Engineer: The target is the disintegrin domain of mouse ADAMTS12 (a disintegrin and metalloproteinase with thrombospondin motifs 12).

Target sequence: VIAPGVIYDVHHQCQLQYGPNATFCQEVENVCQTLWCSVKGFCRSKLDAAADGTRCGEKKWCMAGKCITVGKKPESIPGG

Starting minibinder: SEYSAETKENARIFLSKLRKEGYSLEEIAELAEVMLEIIDENEGEASGRRAEQRRILRFLLRMARRYLKELQ

Predicted structure:
Amino acid sequence: VIAPGVIYDVHHQCQLQYGPNATFCQEVENVCQTLWCSVKGFCRSKLDAAADGTRCGEKKWCMAGKCITVGKKPESIPGG
Amino acid sequence: SEYSAETKENARIFLSKLRKEGYSLEEIAELAEVMLEIIDENEGEASGRRAEQRRILRFLLRMARRYLKELQ
């Protein structure tokens, strides 16, 4: 069963690539294209894209290596 | 052609996260539509992992559209 990258966020993706002590390195410019992980205080990458469905910004999500933008600012949602 | 319980549950989890982050139902539907288009464009076959991702997104889109219809 594969859910979009919302279930496997960037921290989990880094742990899968480098082990349980890895975290996400926030100084990346284009996370969807290249995932960067902090391992023992150093940022590194295997030059792989972040998983589809990964958060790449406020209301932005990765798909096929691209950070897509969703929504319009002044929307209202009925209170459920 | 039918959605499994796992597909539905994963779609509901995704919907819940998007709602908690302040996405409108319209934004959720738009996100699902764009993701589906990208999946179809990047894979000529819909087998295995990509097929399940597509099913999850299709069910998410269906839920968002249904809830939008019920608000009217």

Analyst: All structures and binding outcomes here are computational estimates, and none has been measured.

Engineer: What do the binder mutations E21D, M35V and I56S do?

Analyst: They give a predicted loss. Each shortens a side chain on a different helix, but neither design docks convincingly, so contacts cannot explain it.

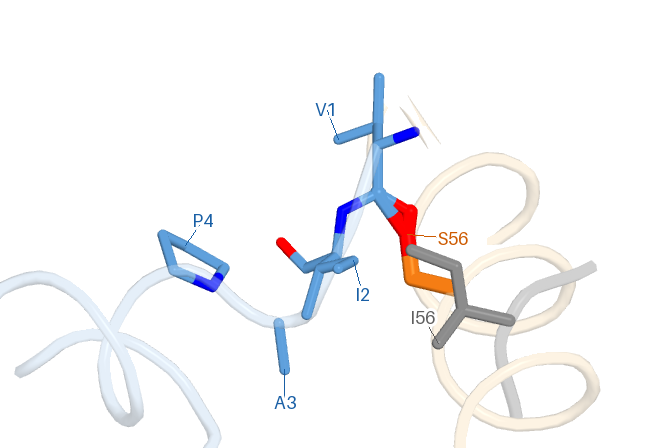
I56S near target Ile2 and Pro4, with the old side chain gray, the new one orange and target residues blue. In every panel, a dashed line is a polar contact in that particular model; only those that persist from model to model count as bonds in the text.

Engineer: And R19K, R49W and L71Q?

Analyst: Also a predicted loss against the start. Helix 1 keeps its charge while helix 3 trades a cation for an aromatic and a leucine for an amide, still without an interpretable pose.

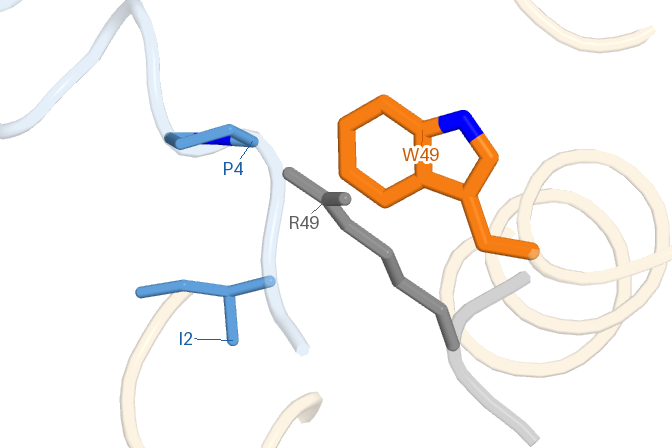
R49W beside target Ile2 and Pro4.

Engineer: What about N10Y with F14M?

Analyst: That mutant is a predicted loss too. Helix 1 acquires one ring and gives up another, and its placement remains too uncertain to say why.

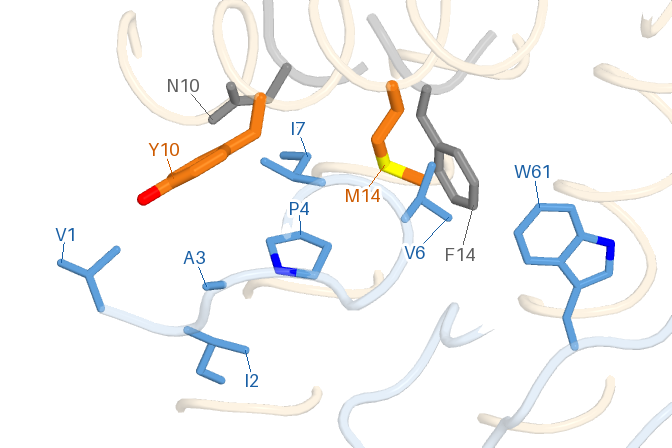
N10Y and F14M with target Pro4, Val6, Ile7 and Trp61.

Engineer: How do Y23L and L25K fare?

Analyst: They bring a large predicted gain, making this mutant the incumbent. A credible pose appears, with the binder's loop residue Leu23 against target Lys59 and Trp61. Lys25, on binder helix 2, makes no consistent contact, though either mutation could be responsible.

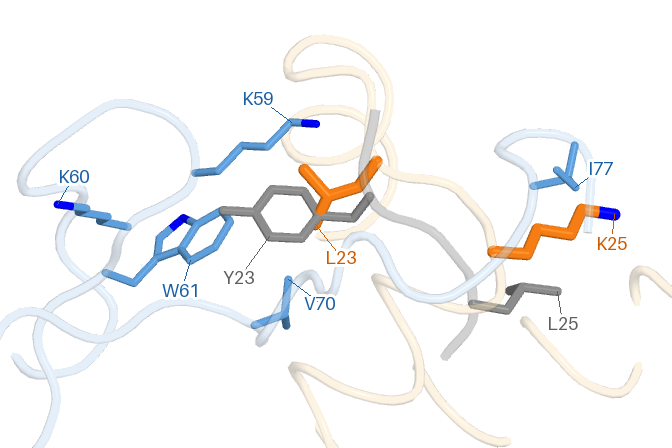
Y23L and L25K with target Lys59, Trp61 and Val70.

Engineer: From there, L23I, E27F and L60A?

Analyst: A large predicted loss, with no reliable pose. Binder Leu23 lay against target Lys59 and Trp61, Glu27 grazed Lys59 and Val70, and Leu60 met Val6. Reshaping one leucine and truncating another may loosen the packing.

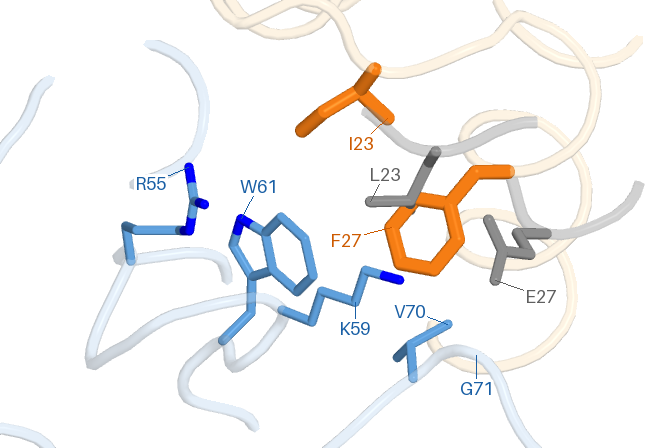
E27F and L23I near target Lys59, Trp61 and Val70.

Engineer: L23D with L57F?

Analyst: The predicted loss is large, and docking becomes uncertain. Aspartate brings charge toward target Trp61, while phenylalanine may crowd the spot where binder Leu57, on helix 3, fitted against target Pro4, Val6, Asp52 and Met63.

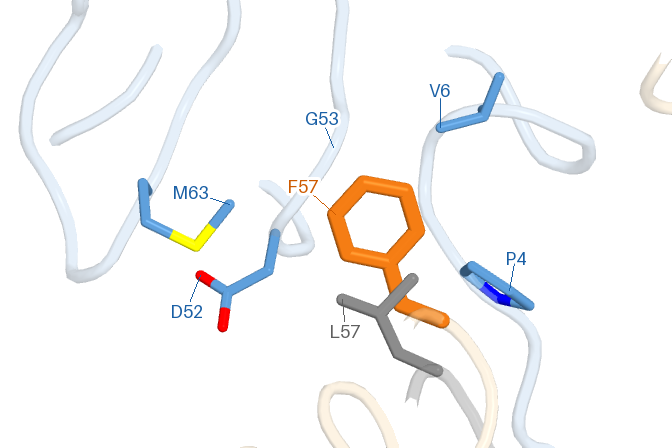
L57F among target Pro4, Val6, Asp52 and Met63.

Engineer: What happens with E30F, L31Y and L57M?

Analyst: Another large predicted loss, with no settled pose. Binder Glu30 and Leu31 both met target Val70, and Leu31 also met Trp61. Two new rings may overfill that face of helix 2, though the replacement of Leu57 could matter too.

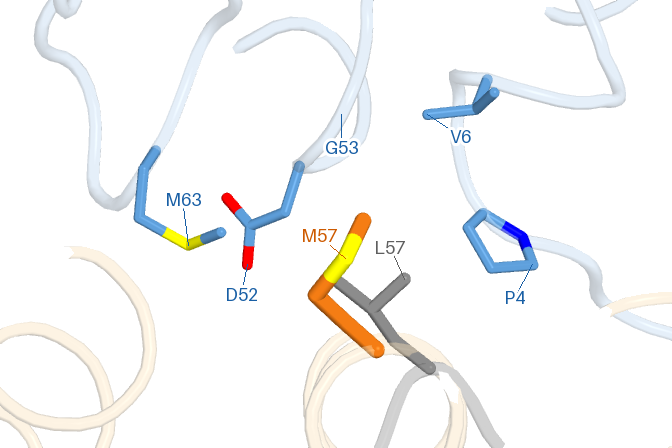
L57M with target Pro4, Val6, Asp52 and Met63.

Engineer: And R50W, Q53G and R54K?

Analyst: These cause a large predicted loss and leave the placement unclear. Binder Arg50 hydrogen-bonded to the backbone of target Ala49 and Ala50, Gln53 touched target Ile2, and Arg54 formed a salt bridge with target Asp52. Besides disturbing those contacts, the glycine may weaken helix 3.

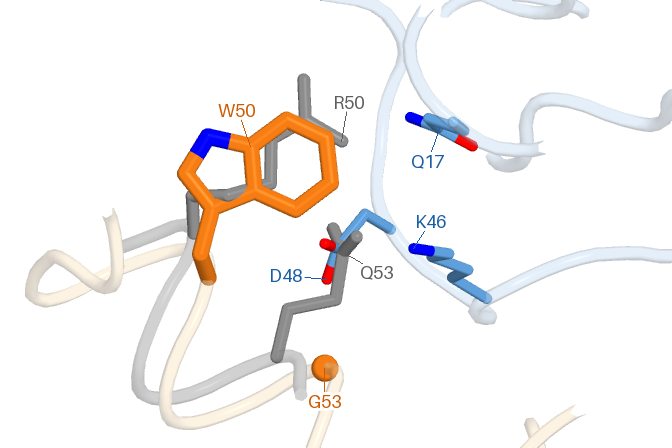
R50W and Q53G near target Gln17, Lys46 and Asp48, with the old binder overlaid on the new pose.

Engineer: N10F plus R54H?

Analyst: A predicted loss. Binder Phe10 keeps asparagine's contact with target Ile7, but His54 offers target Asp52 a hydrogen bond in place of a salt bridge. Weaker charge pairing is a plausible cost, alongside lost contacts from binder Glu30 and Leu60.

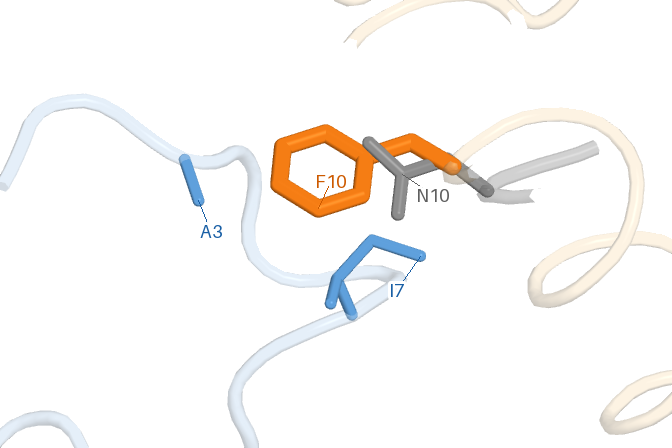
N10F beside target Ala3 and Ile7.

Engineer: How about E30T, I38M and R54L?

Analyst: The result is a predicted loss. Binder position 30 shifts from target Val70 to Gly71, and Met38 adds target Ile77 to Met63 and Ile68. Binder Leu54 still touches target Asp52 but cannot balance its charge, which may outweigh the added packing.

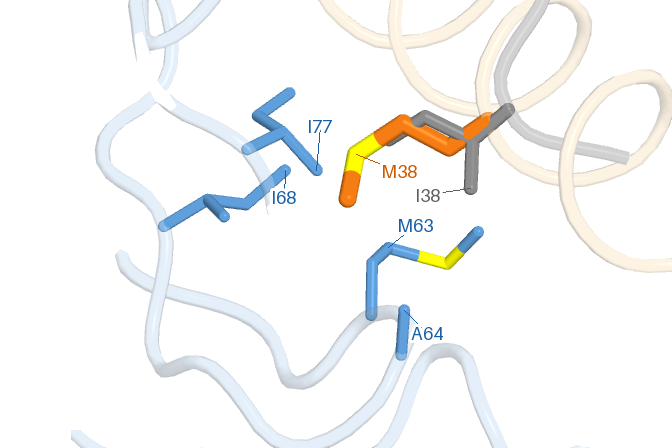
I38M with target Met63, Ile68 and Ile77.

Engineer: N42D, G44D and R49L?

Analyst: That is a large predicted loss, without dependable docking. In the binder's loop, Asn42 only brushed target Ala64 and Gly44 had no stable partner, while Arg49 on helix 3 met target Ile2. Those contacts explain little, but the loop may need glycine's flexibility.

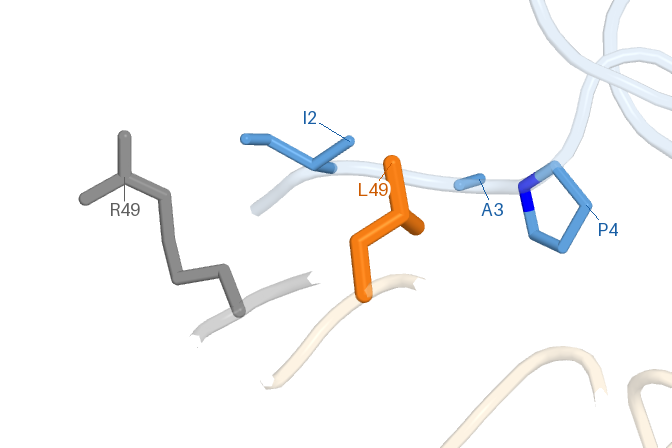
R49L near target Ile2 and Pro4, with the old binder overlaid on the new pose.

Engineer: What of L23Y, M35F and N42Q?

Analyst: Together they produce a large predicted loss and an unresolved pose. Binder Met35 rested on target Trp61 and Met63, where a rigid ring may fit less well than a flexible chain. The two loop mutations prevent assigning blame.

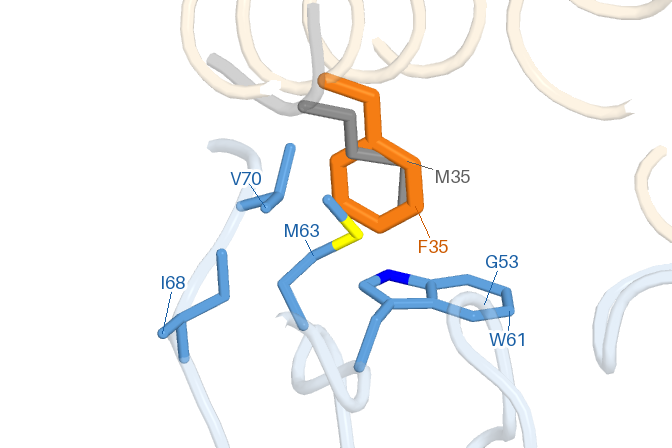
M35F among target Trp61, Met63 and Ile68.

Engineer: And L18W, E27I and L31V?

Analyst: Again the predicted loss is large, with no trustworthy pose. Binder Leu18 and Leu31 both contacted target Trp61, so enlarging one and shrinking the other may spoil the fit around its ring. E27I also removes a negative charge near target Lys59.

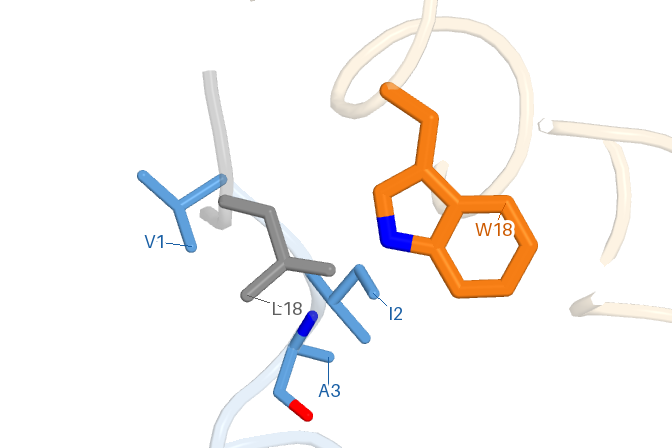
L18W near target Val1, Ile2 and Ala3, with the old binder overlaid on the new pose.

Engineer: R49W with L60F?

Analyst: A predicted loss, which the contacts don't readily explain. Binder Trp49 retains target Ile2, and Phe60 reaches target Pro4 as well as Val6, although binder Glu30 leaves target Val70.

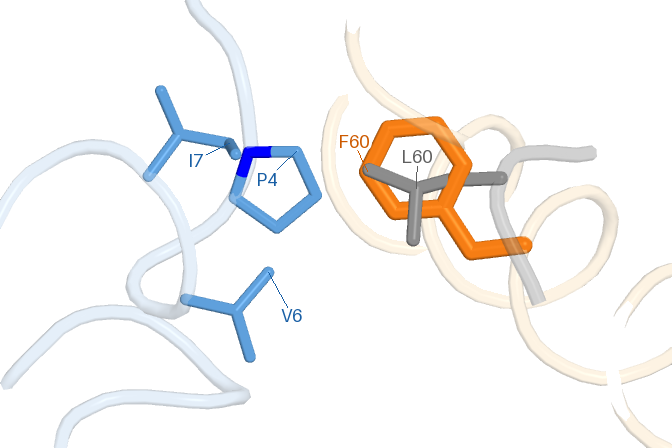
L60F beside target Pro4, Val6 and Ile7.

Engineer: What do K17I, E21Q and L57N do?

Analyst: They lead to a large predicted loss and doubtful docking. Binder Lys17 only skimmed target Val6 and Ile7, but Glu21 formed a salt bridge with target Arg55. Neutralizing that glutamate and making the well-packed Leu57 polar could both hurt.

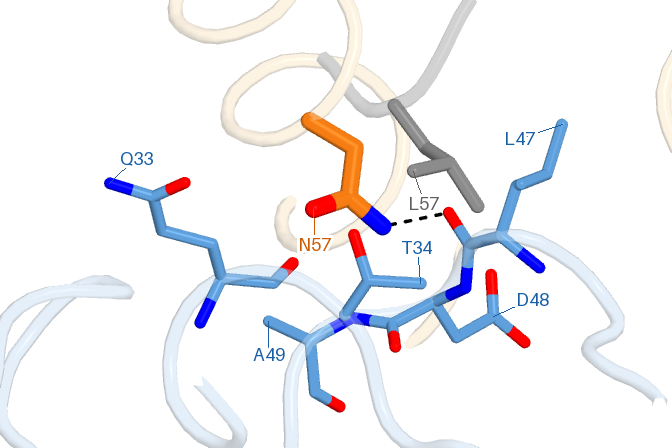
L57N near target Gln33, Leu47 and Asp48, with the old binder overlaid on the new pose.

Engineer: F14L and R54W?

Analyst: This mutant shows a predicted loss. Binder Leu14 keeps the contact with target Val6, while Trp54 touches and hydrogen-bonds to target Asp52. As with histidine and leucine here, the salt bridge goes, suggesting that Asp52 prefers a charged partner.

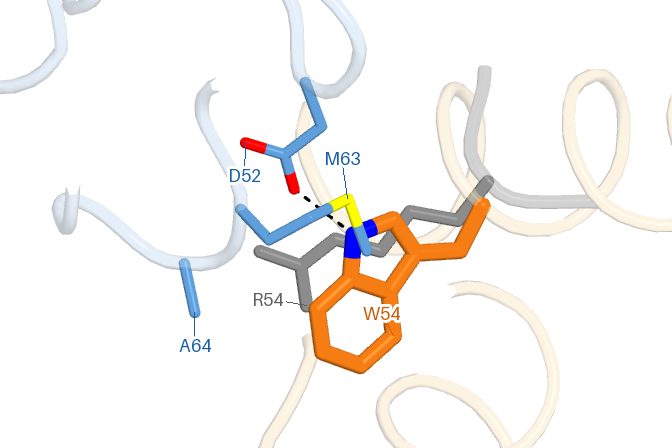
R54W with target Asp52, Met63 and Ala64.

Engineer: How about N10Y, I39A and Q53F?

Analyst: A slight predicted gain makes this the incumbent. Binder Tyr10 stays on target Ile7, and Ala39 mostly withdraws from target Met63. Where binder Gln53 met target Ile2, Phe53 lies against Val6, Asp52, Gly53 and Met63, perhaps compensating with its broad nonpolar face. The salt bridge to Asp52 passes from binder Arg54 to Arg50.

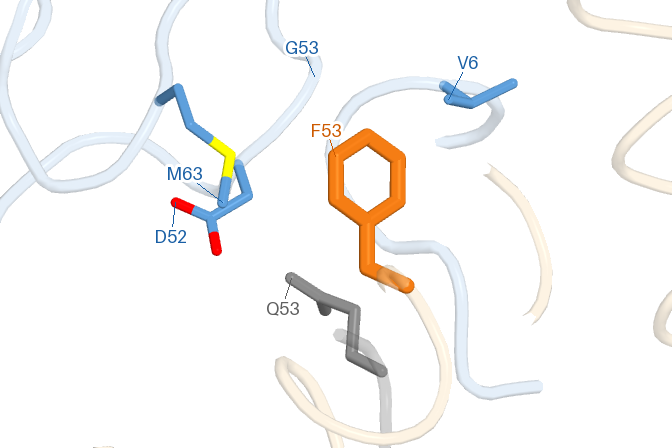
Q53F with target Val6, Asp52, Gly53 and Met63, the old binder overlaid on the new pose.

Engineer: On that design, E27Y and R50Y?

Analyst: They give a large predicted loss, and the pose becomes unreliable. Binder Glu27 lay against target Val70, while Arg50 touched target Ala64 and paired with Asp52. Neutral tyrosine cannot replace that salt bridge, which may be part of the cause.

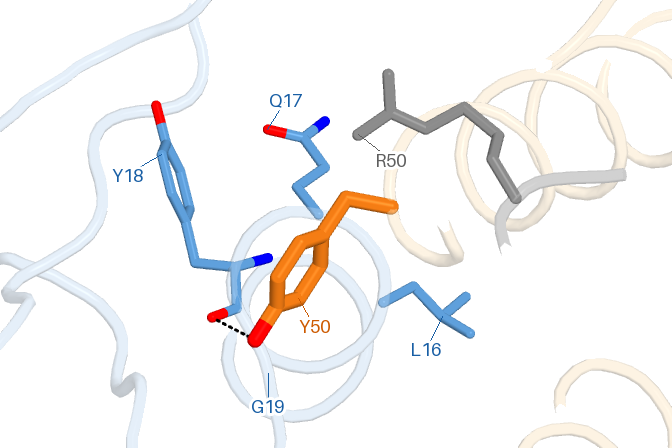
R50Y near target Leu16, Gln17 and Tyr18, with the old binder overlaid on the new pose.

Engineer: And L23Y, V34T and R49E?

Analyst: A predicted gain, and a new incumbent. Binder Tyr23 keeps leucine's packing against target Lys59 and Val70, and now hydrogen-bonds to Trp61 and the Lys59 backbone. Binder Thr34, like valine, makes only glancing contact, and Glu49 stays on target Ile2. Binder Phe14 and Glu21 also close in on target Trp61. The hydrogen bonds may help, but L23Y lost alongside M35F and N42Q, so its companions matter.

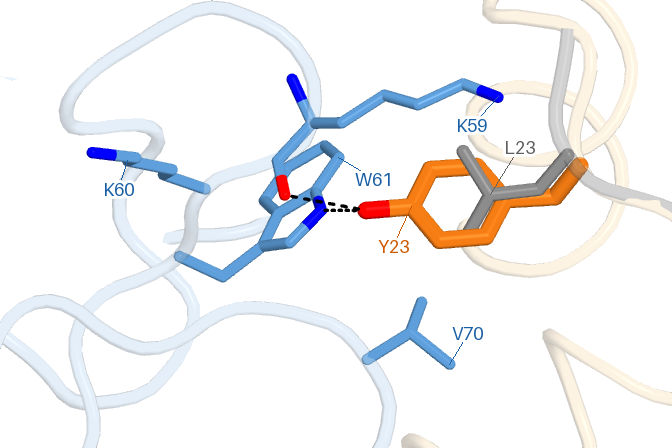
L23Y with target Lys59, Trp61 and Val70.

Engineer: Which design is best overall?

Analyst: That one, a large predicted gain over the start, with a moderately confident interface. It carries N10Y, L25K, V34T, I39A, R49E and Q53F. Position 23 is tyrosine again, so leucine there is not essential for docking.

Final sequence: SEYSAETKEYARIFLSKLRKEGYSKEEIAELAETMLEIADENEGEASGERAEFRRILRFLLRMARRYLKELQ

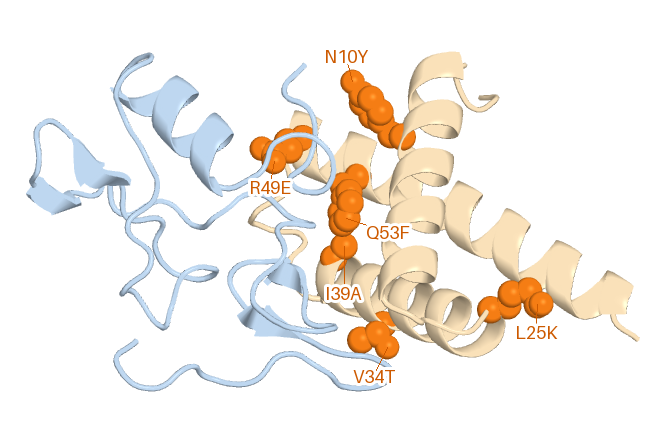
The final complex, with the target pale blue, the binder pale orange and side chains that differ from the start as orange spheres.

Engineer: What does this target want from a binder?

Analyst: The predictions favor nonpolar cover for target Trp61, Met63 and Ile68, supplied by binder Phe14, Leu18, Leu31, Met35, Ile38 and Phe53. Binder Tyr10, Ile13 and Ile56 extend it over target Pro4 and Ile7, while binder Tyr23 combines packing with hydrogen bonds.

Around that patch they favor complementary charges: binder Glu21, Glu27 and Glu37 opposite target Arg55, Lys59 and Lys73, and an arginine at binder position 50 or 54 for target Asp52.

They disfavor leaving Asp52 without a positive partner, putting bulky rings at binder positions 18, 31 or 35, and replacing binder Leu57. Each warning comes from combined mutations, so its attribution to one position remains an inference.